# Tuning a minibinder against a PA14 domain

## The starting interface

The starting design is a 90-residue minibinder modelled against the PA14 domain of beta-hexosaminidase from Porphyromonas gingivalis.

Target sequence: APKPGLTIRTAYGDLYDVPDLQQVASWEVGTVSSLEEIMHGKEKITSPEVLERRVVEATGYVLIPEDGVYEFSTENNEFWIDNVKLIDNVGEVKKFSRRNSSRALQKGYHPIKTIWVGAIQGGWPTYWNYSRVMIRLKGEEK

Starting binder sequence: GKDYKKLLEDFNFDERDIELAAEYLELREEYEEKGGKSQELFEQILEAFDEFMEYREKRLEKEYAAEGFSEQGDISPDAPLNVEEFEANN

Here is the predicted structure of the unmutated complex.
Amino acid sequence: APKPGLTIRTAYGDLYDVPDLQQVASWEVGTVSSLEEIMHGKEKITSPEVLERRVVEATGYVLIPEDGVYEFSTENNEFWIDNVKLIDNVGEVKKFSRRNSSRALQKGYHPIKTIWVGAIQGGWPTYWNYSRVMIRLKGEEK
Amino acid sequence: GKDYKKLLEDFNFDERDIELAAEYLELREEYEEKGGKSQELFEQILEAFDEFMEYREKRLEKEYAAEGFSEQGDISPDAPLNVEEFEANN
Repeated sequence: APKPGLTIRTAYGDLYDVPDLQQVASWEVGTVSSLEEIMHGKEKITSPEVLERRVVEATGYVLIPEDGVYEFSTENNEFWIDNVKLIDNVGEVKKFSRRNSSRALQKGYHPIKTIWVGAIQGGWPTYWNYSRVMIRLKGEEK
Repeated sequence: GKDYKKLLEDFNFDERDIELAAEYLELREEYEEKGGKSQELFEQILEAFDEFMEYREKRLEKEYAAEGFSEQGDISPDAPLNVEEFEANN
């Protein structure tokens, strides 16, 4: 059976929006068990004036157990499934906006990717995303 | 002083989110006004930040649960063997 988890890559900088990822000079690469591990940073805040931002890209797969229409929801800047950008919170790091979108999906593994820009510590509250991606089955579609 | 509560009304925050976020911002302003060196104010800032994030995370968890969402892993959390094999099967 496939192992649970997501591959993540992180780039640091003075970032307020998702940069052109192809132009990023270097990445720190790792894995996490869940997006909670990287949500808003788990580091203790050391100073309210110190802001270090990062873009995080998490990739993996979701196993869809049955054909159907599924709805996804996230505050992240982007959510992709099957190489299609299903949710786009372009330029909305400041708003803590939940965005939802639906897609008919067949049973099986589907590649997913989610991207967010956020602060590691401190700063204006709009930089502290709830970075999880949520899903529900809305109905069957054949 | 800025009216932080009014500034925060344009975000997707409920009344308690706004109250907690405003408290954090007011403490940051006071900290900066007093030279950015008060250990007592810095500790208060940390406490306000933790309280805001804890409340917000619990609120969002309750909202998602009420709407029937689960975290993506609750359906099928397994990691794939590799992307090439997965794409060939889908």

Binding has not been measured; every structure and outcome here is a computational prediction. Target residues are labelled as such, and all others belong to the binder.

Helices 1 and 2 lie against target W124, P125 and W128, with their connecting loop over target K95 and F96. Helix 3 stretches from target P48 to target R98. In the following loop, F69 rests on target strands and S70 hydrogen-bonds to the backbone of target I135. Helix 4 reaches target Y109.

## The loops and neighbouring helices

Round 1 makes G68→W + A79→L + V83→I. G68 grazes target I135 and R136, while the other two lack steady contacts. This combination tends to worsen predicted binding greatly and is dropped. No reliable pose emerges, so contacts cannot explain the loss.

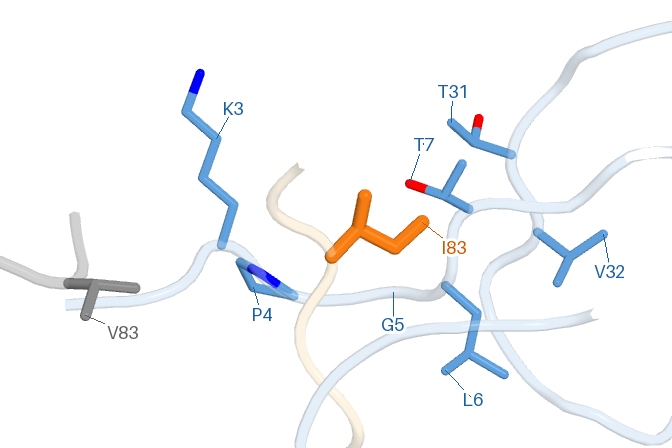
V83→I near target G5 and L6, with the old binder overlaid on the new pose, the old side chain gray, the new one orange and the target blue. Throughout, dashed lines are the polar contacts of just the one model drawn; the description keeps to bonds found in a majority of the models.

Round 2 tries A21→R + R56→F. A21 touches target P125, and R56 forms a salt bridge with target E75 beside target F96. The predicted outcome is a loss of affinity, and the pair is discarded. The pose is uncertain, but crowding at position 21 or removal of the salt bridge could be responsible.

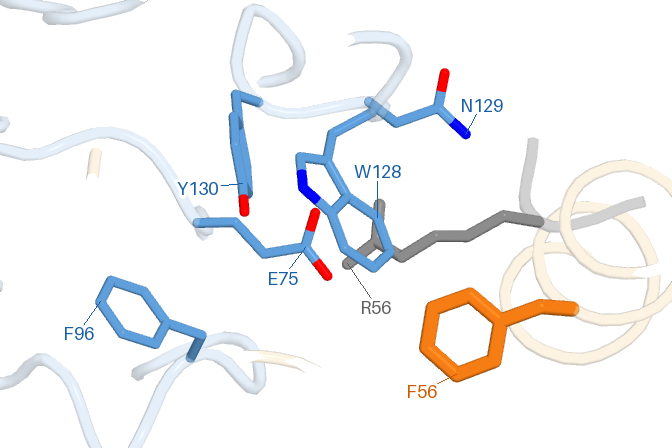
R56→F near target E75, F96 and W128.

Round 3 introduces N12→P + Q72→V. N12 shares a backbone hydrogen bond with target K95, and Q72 skims a hydrophobic patch around target V62, V133 and I135. For this variant, predicted binding improves, and both mutations are kept. P12 exchanges the hydrogen bond for contact with target F96. V72 settles against target V62, F72, V133 and I135 and pairs backbones with target V133. Valine plausibly suits this patch better than polar glutamine, though neither mutation is tested alone.

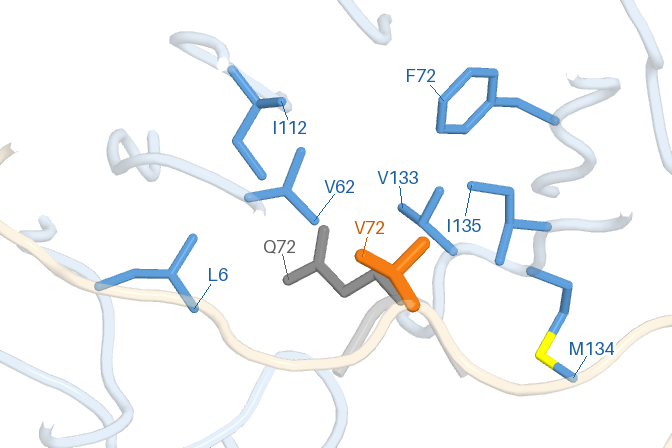
Q72→V among target V62, F72, V133 and I135.

## Around target W128 and the target strands

Round 4 combines F49→K + V72→I. F49 lies against target I120, Q121 and W128, and V72 occupies the hydrophobic patch. After these mutations, the binder is expected to hold on about as tightly as the best design so far, so neither is kept. K49 retains those neighbours and hydrogen-bonds to the backbone of target I120, while I72 trades target V62 for target L35. Both seem to fill their predecessors' roles.

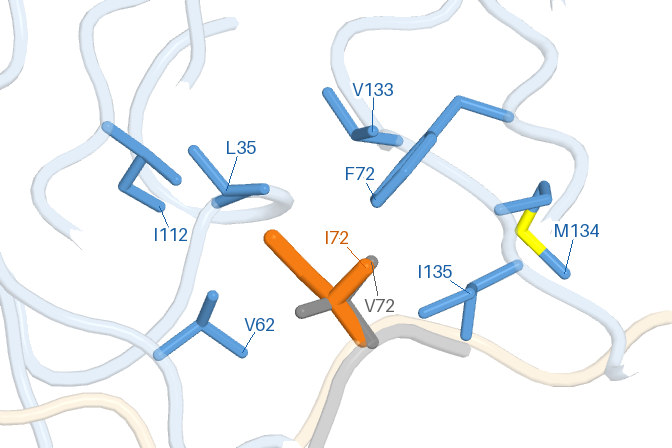
V72→I near target L35, F72 and I135.

Round 5 makes L25→Y + G73→V. L25 contacts target W124 and P125, and G73 brushes target V62 and L63. Once these are made, the modelled grip is about the same, and the pair is set aside. The pose shifts, with Y25 meeting target W128 and V73 remaining peripheral, apparently an even exchange of contacts.

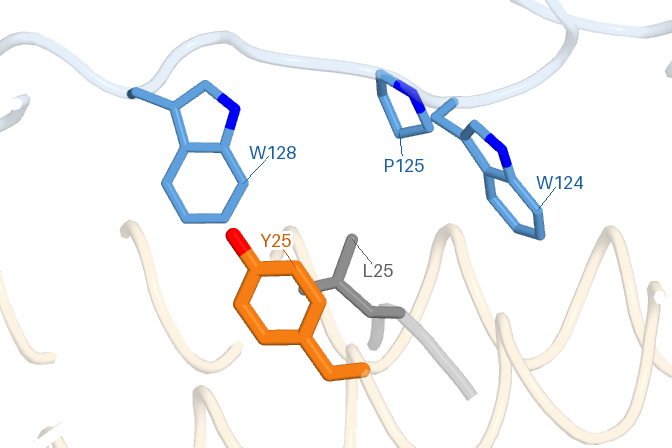
L25→Y beside target W124, P125 and W128.

Round 6 turns to F49→R, replacing the ring against target I120, Q121 and W128. This tends to leave predicted binding alone and is not retained. R49 touches target W128 and, like lysine, bonds to the backbone of target I120. That bond may only repay the cost of partly burying a charge.

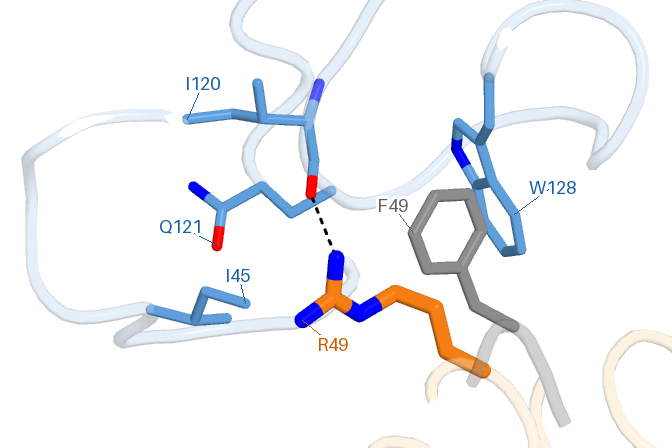
F49→R near target I120, Q121 and W128.

Round 7 applies P77→G + N82→T + F86→Y. P77 rests on target G5 and L6, N82 has no steady partner, and F86 now touches target P2. The predicted outcome is a gain of affinity, and all three carry forward. G77 releases the target, T82 contacts target L6, and both T82 and P80 form backbone hydrogen bonds with target G5. Y86 lies against target Y61 and Y109. A more flexible loop and aromatic packing may both help, but their contributions are not separated.

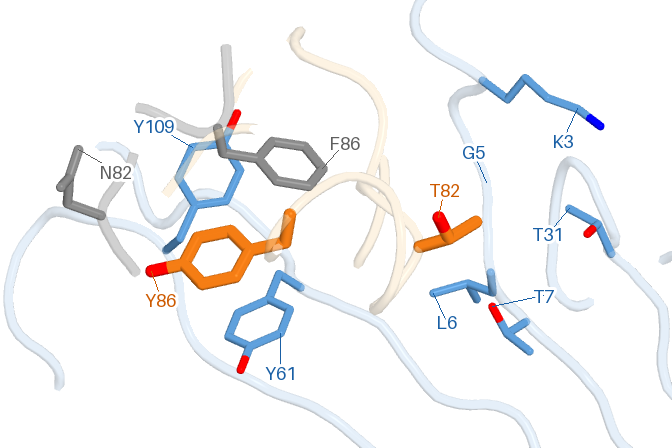
N82→T + F86→Y near target G5, L6, Y61 and Y109, with the old binder overlaid on the new pose.

Round 8 repeats F49→K + V72→I on the updated design, where F49 touches target I120 and W128 and V72 touches target F72, V133 and I135. For this variant, predicted binding stays about the same, and neither mutation is kept. K49 again bonds to the backbone of target I120, and I72 additionally reaches target V62, F79 and I112. Valine may already fill the patch adequately.

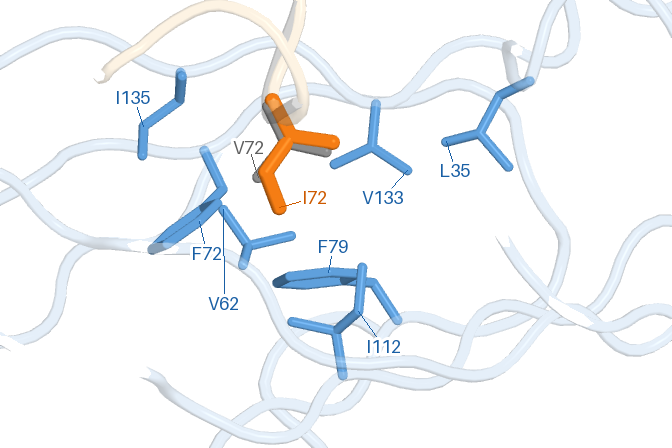
V72→I among target V62, F72, F79 and I112.

Round 9 makes F49→H at the same contact with target I120 and W128. After this mutation, the binder is predicted to hold on more tightly than the best design so far, and it is adopted. H49 sits against target L51 and Y127, while L8 gains contact with target W124 and F13 with target W128. A compact, polar ring may fit here better than phenylalanine or a long, positively charged chain.

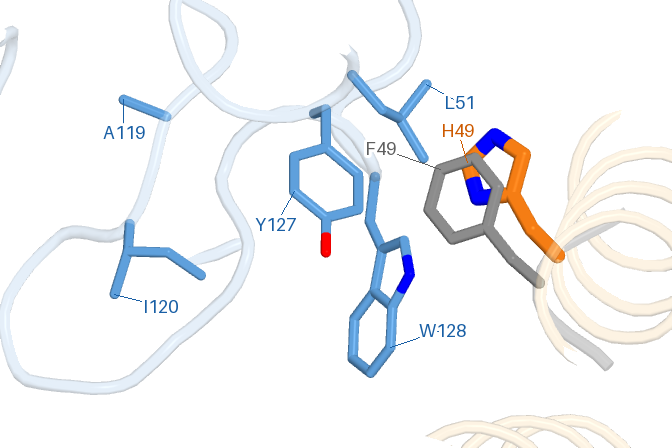
F49→H near target L51, Y127 and W128.

## Helices 2 and 3 and the following loop

Round 10 tests R28→Y + R56→Y + F69→M. R28 and R56 form salt bridges with target E52 and E75, respectively, and F69 covers the strands around target M134. Once these changes are made, the predicted grip is far looser, and they are rejected. Y28 moves to target G122 and G123, Y56 hydrogen-bonds to target E75, and M69 keeps the same neighbours. The lost charge pairs are a likely cause, although methionine could also contribute.

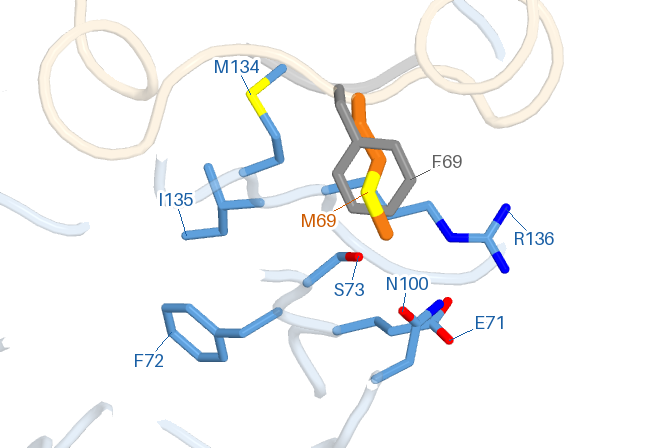
F69→M against target E71, S73, M134 and R136.

Round 11 makes Y31→L + E71→Q + T82→L. Y31 touches target P48, and T82 now only skims the region around target G5. Binder E71 forms a salt bridge with target R132 and hydrogen bonds with target S34 and L35. The combination tends to worsen predicted binding sharply and is dropped. L31 keeps its contact and L82 gains packing, but Q71 touches only target M134, making the lost polar network the leading suspect.

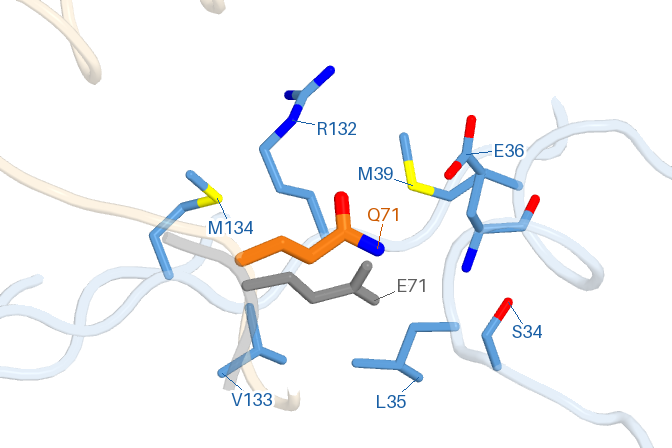
Binder E71→Q near target S34, L35, R132 and M134.

Round 12 introduces E63→W, replacing a salt-bridge partner of target R98. The predicted outcome is a large loss of affinity, so E63 stays. W63 hardly reaches target R98, and P12 loses contact with target F96 and S97. This single mutation suggests that the charge pair helps seat the binder.

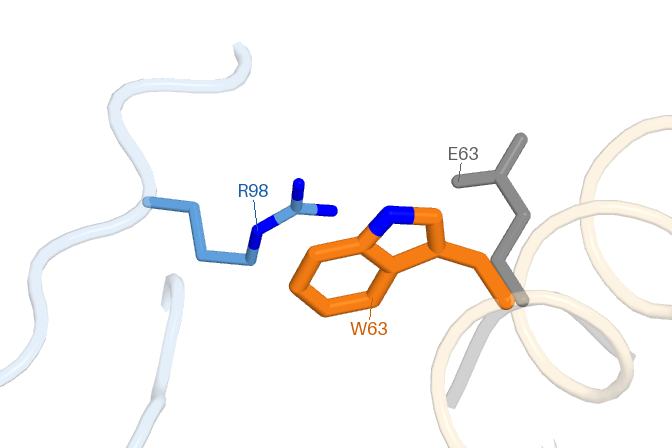
E63→W beside target R98.

Round 13 pairs M53→I + E71→K. M53 rests on target W128, and binder E71 engages target S34, L35 and R132. For this variant, predicted binding deteriorates, and neither change is kept. I53 adds contact with target Y130, while K71 lies against target E36 and M134 without the former polar bonds. As with glutamine, losing the acid beside target R132 is a plausible cause.

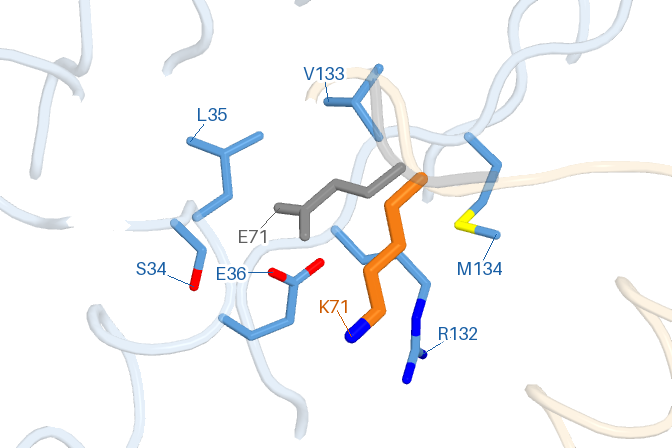
Binder E71→K near target E36, R132 and M134.

Round 14 makes E57→Q. E57 touches target M39 and Y130 and hydrogen-bonds to target H40, but sits near the like charge of target E36. After the mutation, the binder is expected to hold on more loosely than the best design so far, so E57 remains. Q57 keeps target M39 and Y130 but loses target H40, and L7, L8 and F11 leave target W124. Any relief of charge repulsion seems insufficient to compensate.

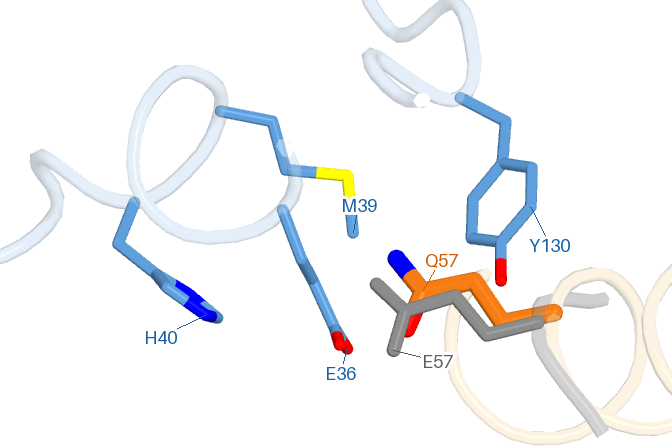
E57→Q among target E36, M39, H40 and Y130.

Round 16 aside, each substitution so far keeps the same numbering; round 15 applies L60→F + F69→E. L60 contacts target Y130, and F69 spans target E71, S73 and M134 to R136. Once both are made, the modelled grip is far looser, and the pair is discarded. The pose shifts, F60 moves toward target R98 and M134, and E69 merely grazes target R136. Lost packing at position 69 or added bulk at position 60 may displace the binder.

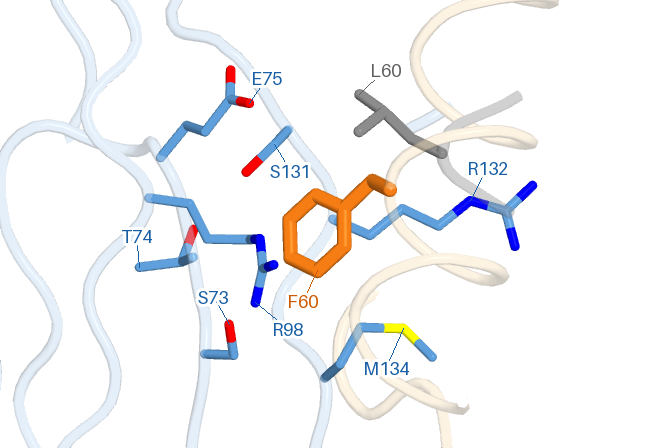
L60→F near target S73, R98 and M134.

Round 16 tries Y24→V + E57→T. Y24 hydrogen-bonds to target Y127 and touches target W128, while E57 meets target M39, H40 and Y130. This pair tends to leave predicted binding alone and is not adopted. V24 retains target W128, and T57 retains target M39 and Y130. Threonine also gives up target H40, so that lost bond alone seems not to explain the glutamine result.

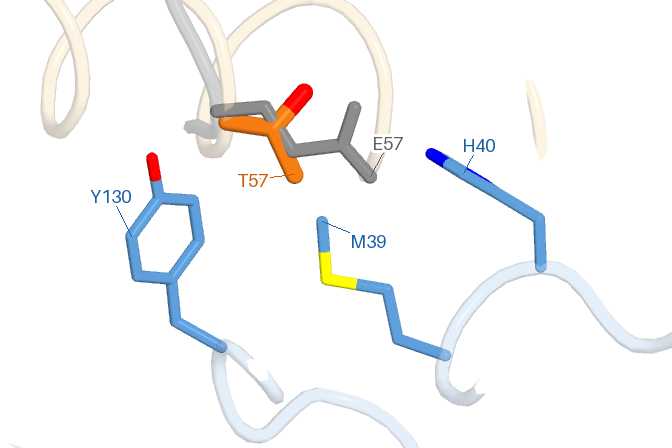
E57→T near target M39, H40 and Y130.

## The interface as a whole

The best design overall carries N12→P + F49→H + Q72→V + P77→G + N82→T + F86→Y. Its interface is confidently modelled, and its predicted binding is far better than that of the starting design.

Final binder sequence: GKDYKKLLEDFPFDERDIELAAEYLELREEYEEKGGKSQELFEQILEAHDEFMEYREKRLEKEYAAEGFSEVGDISGDAPLTVEEYEANN

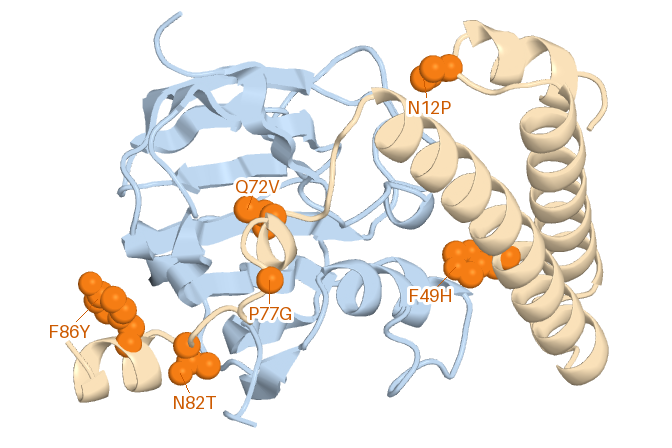
The final complex, with the target pale blue, the binder pale orange and side chains that differ from the start as orange spheres.

The predictions favor complementary charges along helix 3 and its neighbours. The clearest case is glutamate at position 63 facing target R98. Combined mutations also support glutamate at 71 facing target R132, and arginines at 28 and 56 facing target E52 and E75.

For packing, they favor histidine at 49 against target L51 and Y127. With less certainty about individual contributions, they favor proline at 12, phenylalanine at 69, valine or isoleucine at 72, and G77, T82 and Y86 together. Position 57 accepts glutamate, or threonine alongside V24, but fares worse with glutamine.

The changes to avoid, by these predictions, are replacing salt-bridging residues with aromatics and neutralizing or reversing the charge at 71. Lysine or arginine at 49 adds a hydrogen bond but no predicted affinity.